The target is a Roadblock/LAMTOR2 domain-containing protein from an unclassified Gemmatimonadota bacterium. Its binding site comprises a helix, the edge of a β-sheet and the adjoining loops.

Target sequence: MFAGLEGANEGLLLIDGAGRVLGGALKDGAGTDVTDAVAAYLAGVSQEAARTVKLLGLGAWNGLSAEGQRGNVHLAHPTPEALLLVVRERGMPLGRLTILAQRATIMARRWLERQ

The starting design is a 72-residue minibinder: MREILLRLLALVKLLAAIIGKVRRIYFDAEKGILIIIGNPDDGDEPFEIVVDRSEESIRAAEERLREYAEKR

Folding the sequences together gives this model.
Amino acid sequence: MFAGLEGANEGLLLIDGAGRVLGGALKDGAGTDVTDAVAAYLAGVSQEAARTVKLLGLGAWNGLSAEGQRGNVHLAHPTPEALLLVVRERGMPLGRLTILAQRATIMARRWLERQ
Amino acid sequence: MREILLRLLALVKLLAAIIGKVRRIYFDAEKGILIIIGNPDDGDEPFEIVVDRSEESIRAAEERLREYAEKR
Repeated sequence: MFAGLEGANEGLLLIDGAGRVLGGALKDGAGTDVTDAVAAYLAGVSQEAARTVKLLGLGAWNGLSAEGQRGNVHLAHPTPEALLLVVRERGMPLGRLTILAQRATIMARRWLERQ
Repeated sequence: MREILLRLLALVKLLAAIIGKVRRIYFDAEKGILIIIGNPDDGDEPFEIVVDRSEESIRAAEERLREYAEKR
């Protein structure tokens, strides 16, 4: 589905608004499948992101990127009811991560429209 | 103001479960960009920059983040 995306592919995860996995999978650095564990946190992340930008008067959020000890992530909405998480190894600049995530979001939306 | 800090703390804790110690969060929103730097410990406030979507504002926000990181 996401073939041809730039960079090392650590994983992609697509969920619905209830946290159900629609596609993709994630593994941690040890190779352990962490898909369900990460999906459990995504609804909360989305909700807190929305509350934060609303409280600050920034309107609706379009995307969130984060850098952390284990890697970098981007979260976006390919459709109003779906969430896409893109995970990449450290070192990708934030601007480049945003562009990569835009492409992944378009691909996810097209995939969802064919289902 | 205090509720904003509580929401940011909750957000950072949720992200930390996914990516470990959070170093930076970048929001892309309709009316601007929010950038948060640092680890929210008890009593610490997230650092934030609210900018518009222009390339100059994004570059300025990235420069401010670099300056903040160099203070460590």

The binder lays its first helix along the target's helix and pairs its first strand with the sheet edge. All structures and binding effects here are computed estimates, untested by experiment. Each trial makes several swaps in the reference, the best binder so far, which is initially the starting design.

In trial 1, the predicted affinity for A17→D/Y26→F/D28→N/E30→V is severely compromised. F26 and N28 keep their backbone hydrogen bonds, but D17 gives up packing on target Y41, V30 loses a backbone bond to target L58, and the pose shifts. A carboxylate may be a poor partner for that aromatic ring.

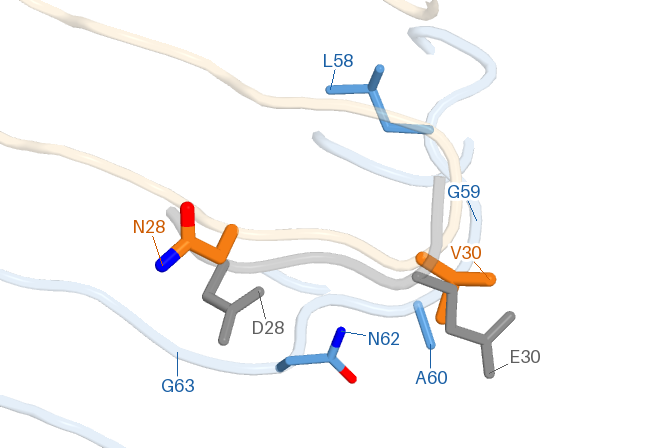
E30→V and D28→N near target L58, A60, N62 and G63, with old side chains gray, new ones orange and target residues blue. In every panel, a dashed line is a polar contact in that particular model; the text goes by what most predictions agree on, which may be fewer bonds.

In trial 2, L15→I/R24→K/Y26→R/E48→R appears highly detrimental to predicted binding. The variant has no reliable pose, so its contacts are unknown. Previously, L15 rested on target V45, R24 formed a salt bridge with target E67, and Y26 paired with target S65.

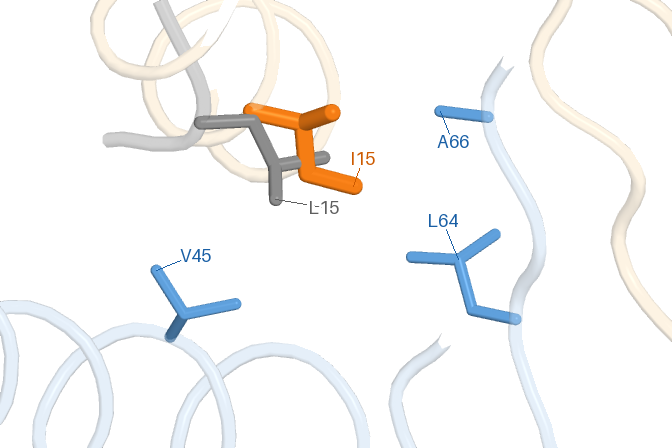
L15→I beside target V45, L64 and A66.

When L8→D/F27→D/E62→I is introduced in trial 3, modeled binding is greatly weakened. No convincing complex emerges. L8 lay against target T52 and F27 against target A49, V53 and L64, a largely nonpolar surface where burying aspartate is probably costly.

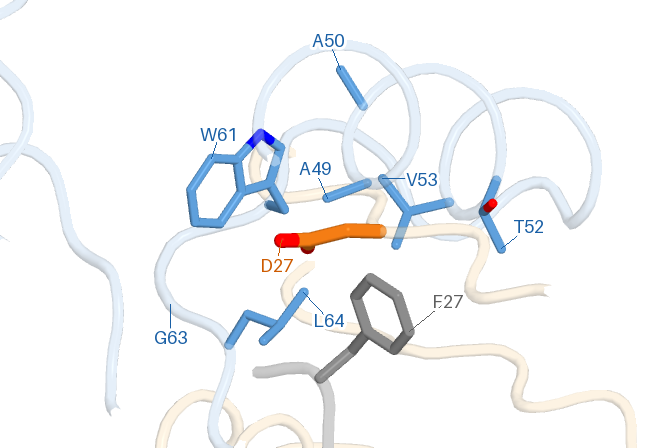
F27→D, overlaid on the earlier pose, near target A49, V53 and L64.

In silico, trial 4's I4→V/F27→L/G32→A/D52→P should raise affinity. L27 keeps the phenylalanine's partners and adds target T52 and W61, suggesting that a branched side chain fits this patch well. A32 puts a methyl against target L58, which glycine only grazed. V4 retains target L55 and L56, while P52 makes no lasting contact. A few contacts lapse elsewhere, including binder L14's with target Y41. All four swaps enter the reference.

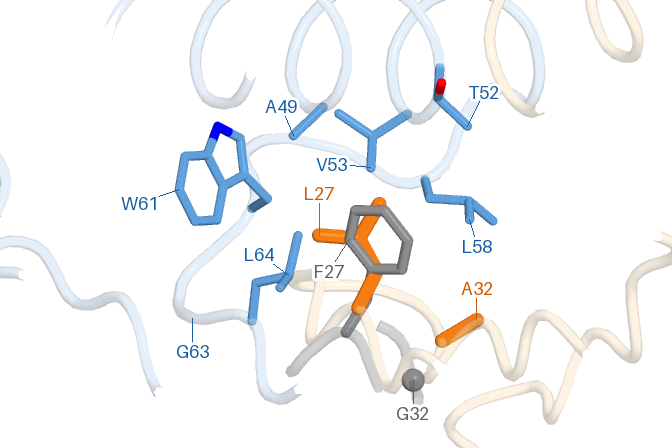
F27→L and G32→A among target T52, V53, L58, W61 and L64.

The trial 5 binder, bearing A17→Q/L34→V/G38→P, is predicted to engage the target about as tightly as the reference. Q17 adds a hydrogen bond to target Y41, but the shorter V34 nearly withdraws from target L56, and P38 stays off the interface. Gain and loss may cancel, and the reference stands.

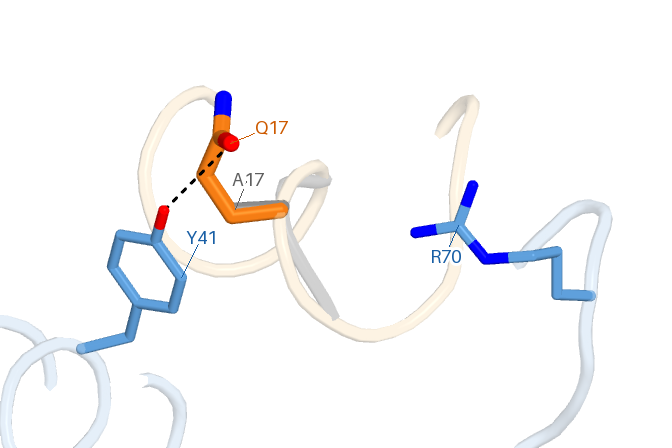
A17→Q beside target Y41 and R70.

Trial 6's E3→I/R7→N/G20→W/L27→N variant is expected to bind far less strongly. Its placement is uncertain. The swaps remove R7's salt bridge to target E48, make the hydrophobic position 27 polar, and put a bulky ring where glycine skirted target Q69 and R70. Any of these could be responsible.

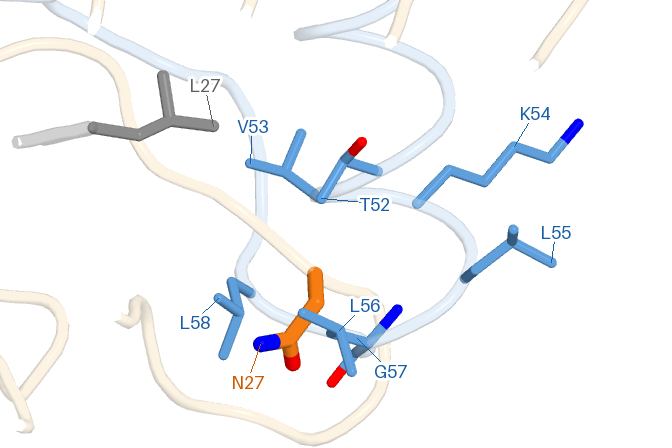
L27→N, overlaid on the earlier pose, near target T52, V53, L56 and L58.

In trial 7, the computed affinity for R7→F/R24→K/A69→V is compromised. F7 keeps target R51 and L55 and adds T52, but cannot form the salt bridge to target E48. K24 still pairs with target E67, and V69 makes no lasting contact. The lost charge pair is a plausible cause, though binder I18 and L34 also lose packing.

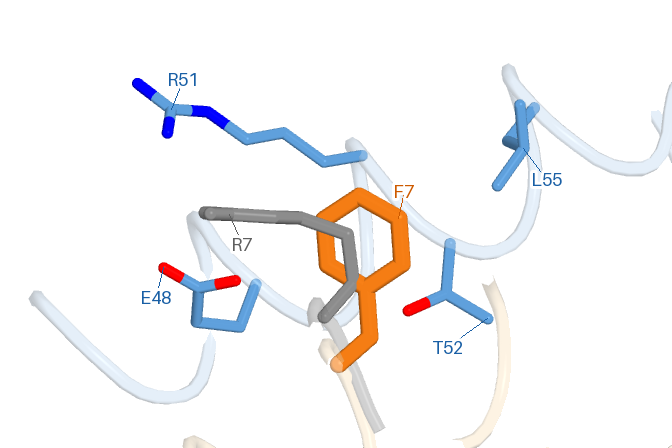
R7→F among target E48, R51, T52 and L55.

In trial 8, L14→V/L15→T/D28→F appears inconsequential for modeled binding. V14 adds target E48 and F28 reaches target H74, while the smaller, more polar T15 largely releases target V45 and L64. The changes may offset each other, and none is kept.

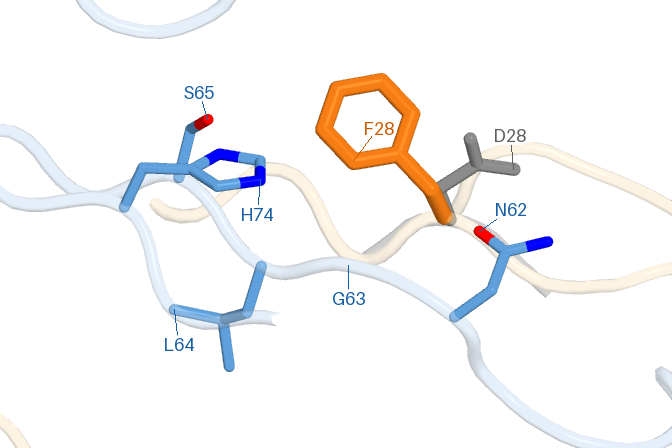
D28→F near target N62, G63 and H74.

When L14→Y/A17→Q/L34→V is introduced in trial 9, predicted binding improves. Y14 keeps target G44 and V45 and extends to Y41 and E48, plausibly because a broad ring can lie over the space glycine leaves on the helix. Q17 and V34 keep their predecessors' contacts. Both appeared in the neutral trial 5, which points toward the tyrosine, although it is never tried alone. This variant becomes the reference.

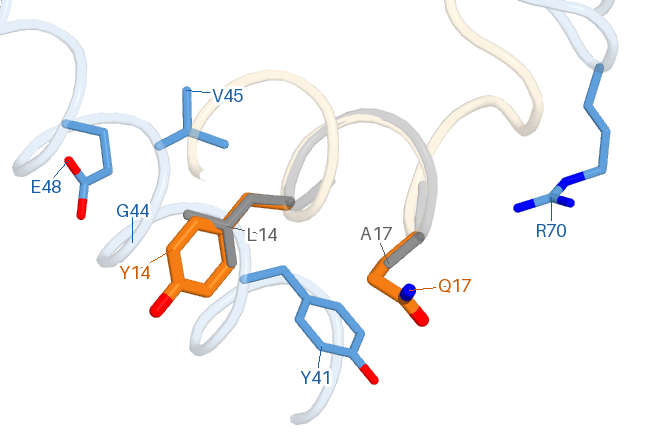
L14→Y and A17→Q along target Y41, G44, V45, E48 and R70.

In silico, trial 10's Q17→L/K21→R/E30→M should lower affinity sharply. The model cannot place this binder with confidence. The original residues made backbone bonds to target R70, Q69, L58 and A60, which new side chains could in principle preserve, so the contacts do not explain the drop.

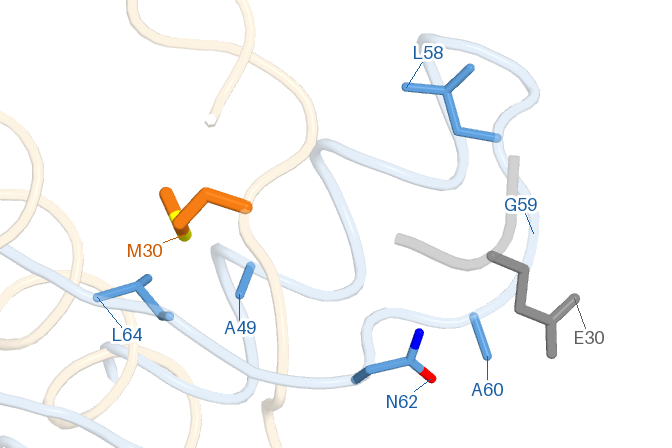
E30→M, overlaid on the earlier pose, near target L58, G59 and A60.

The trial 11 binder, bearing E3→F/K21→Y/Y26→F/R53→I, is predicted to engage the target much less tightly. Again there is no dependable pose. E3 had touched target L55, K21 had paired with target Q69, and Y26 had reached target L94. All four swaps reduce polarity, but their effects cannot be separated.

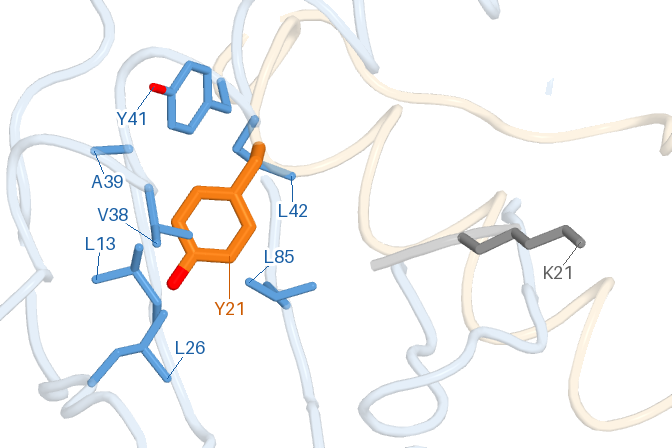
K21→Y, overlaid on the earlier pose, with target V38, Y41 and L42.

Trial 12's I18→G/I19→V/V22→T/R23→K variant is expected to bind far less strongly. G18 has no side chain to cover target V38 and Y41, and V19 retains target G71 and V73 but loses packing on A66, E67 and G68. T22 remains peripheral, and K23 keeps its strand pairing. Shrinking both isoleucines probably leaves this end of the interface underfilled.

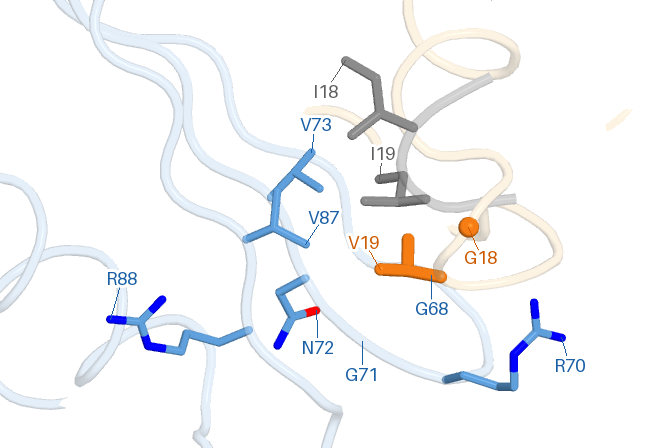
I19→V and I18→G near target G68, R70, G71 and V73.

In trial 13, the modeled affinity for A10→S/Q17→F/Y26→A/E30→D is compromised. D30 gains hydrogen bonds to target A60 and N62, while S10 and F17 keep the existing contacts. However, A26 cannot reach target L94, and binder I18 slips off target Y41. The lost packing may outweigh the new bonds.

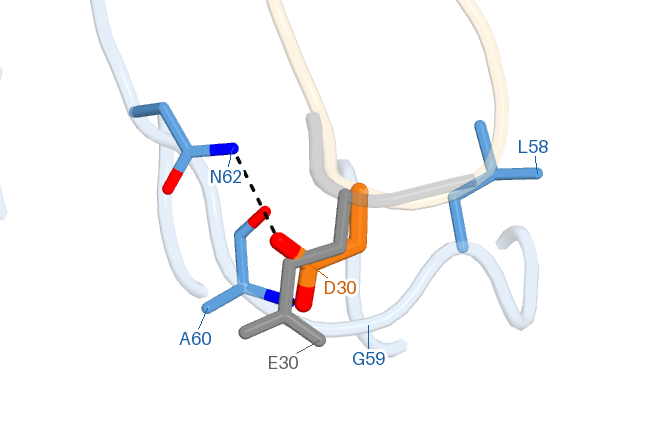
E30→D beside target L58, G59, A60 and N62.

In trial 14, L8→Q/Y26→H/E30→W/K31→R appears detrimental to computed binding. R31 adds a hydrogen bond to the backbone of target G57, and Q8 remains marginal. H26 loses target L94, and W30, despite its size, no longer packs on target G59 and A60. Once more, an extra hydrogen bond seems not to repay lost packing.

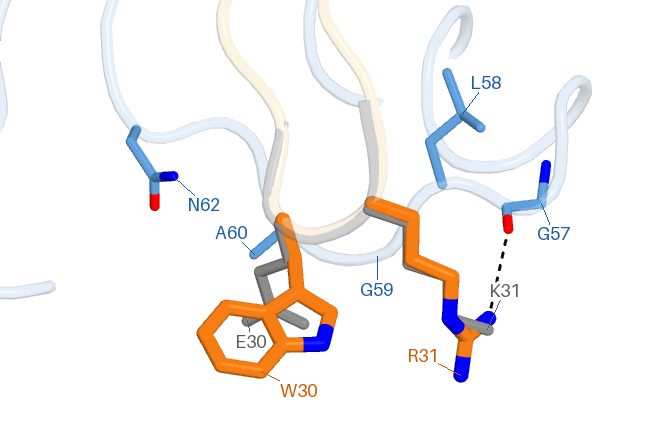
E30→W and K31→R along target G57, L58, G59 and A60.

When R7→L/K31→N/E48→L is introduced in trial 15, predicted binding is greatly weakened. L7 still lies against target R51 and L55 but forfeits the salt bridge to target E48. N31 gains a bond to the backbone of target L58, while the binder's own positions 48 and 34 both release target L56. Losses of charge pairing and packing could both contribute.

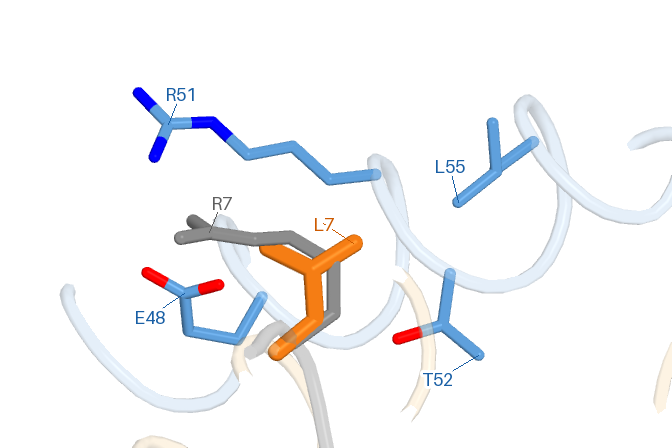
R7→L among target E48, R51, T52 and L55.

In silico, trial 16's L11→Q/G20→L/K21→L should lower affinity substantially. No trustworthy pose is found. L11 sat against target V45, E48 and L64, where a polar amide may be unwelcome. Replacing G20 could also strain the loop that bonds to target Q69.

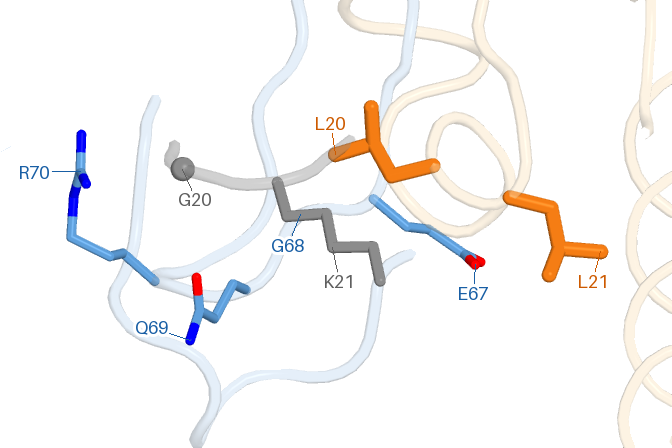
K21→L and G20→L, overlaid on the earlier pose, near target G68, Q69 and R70.

The trial 17 binder, bearing E3→Q/R7→Y/Y14→L/E48→D, is predicted to engage the target much less tightly. Q3 keeps target L55, but target E48 loses both its salt bridge from position 7 and its packing from position 14. The binder's shortened D48 only brushes target L56. Like trials 7 and 15, this suggests that packing at position 7 does not replace the positive charge.

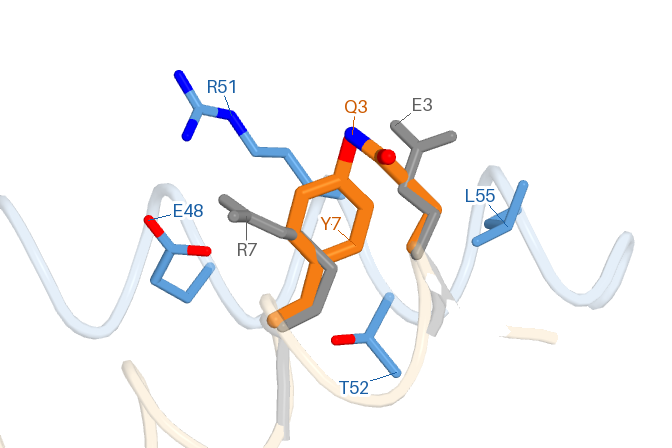
R7→Y and E3→Q near target E48, R51 and L55.

Trial 18's A10→N/I18→Q/R23→Q/A32→M variant is expected to bind far less strongly. Q18 leaves target V38 and Y41 for target D28, and N10 trades packing on target E48 for a backbone hydrogen bond to Y41. Q23 keeps its strand pairing, and M32 still meets target L58. Binder Y14 also loses target G44, suggesting that the polar replacements unseat the helix.

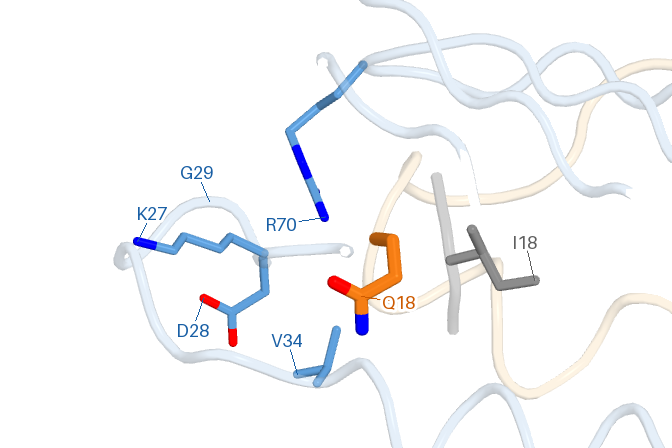
I18→Q near target K27, D28 and R70, with the old binder overlaid on the new pose.

The best design overall is the trial 9 binder, carrying I4→V/L14→Y/A17→Q/F27→L/G32→A/L34→V/D52→P. It has a confidently modeled interface and is predicted to bind far better than the starting design.

Final sequence: MREVLLRLLALVKYLAQIIGKVRRIYLDAEKAIVIIIGNPDDGDEPFEIVVPRSEESIRAAEERLREYAEKR

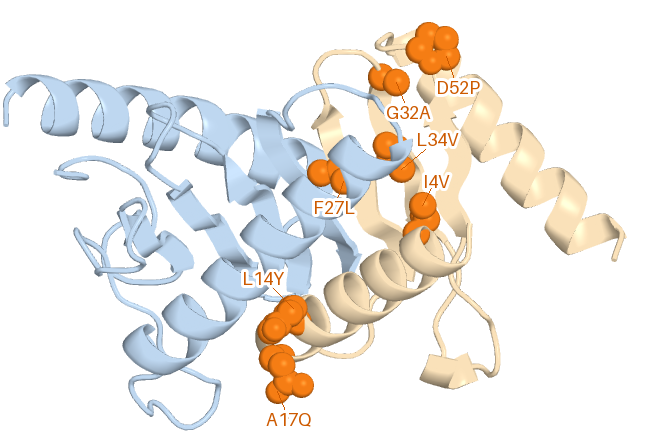
The final complex, with the target pale blue, the binder pale orange and side chains that differ from the start as orange spheres.

Because the swaps always come in groups, preferences at single positions remain inferences. The predictions favor a closely packed helix with leucine at binder position 11 against target V45 and L64, and tyrosine at 14 over target Y41, G44 and E48. Full-sized hydrophobic residues suit positions 18 and 19, covering target V38, Y41 and V73. Arginine is favored at 7, where it pairs with target E48 despite the nearby positive charge of target R51.

Along the sheet edge, the models favor continuous backbone pairing, with Y26 reaching target L94, leucine at 27 against target A49, V53, W61 and L64, and alanine at 32 on target L58. They argue against polar residues at binder positions 11, 18 and 27, shrinking both isoleucines, bulky replacements for G20, and giving up packing for an extra hydrogen bond.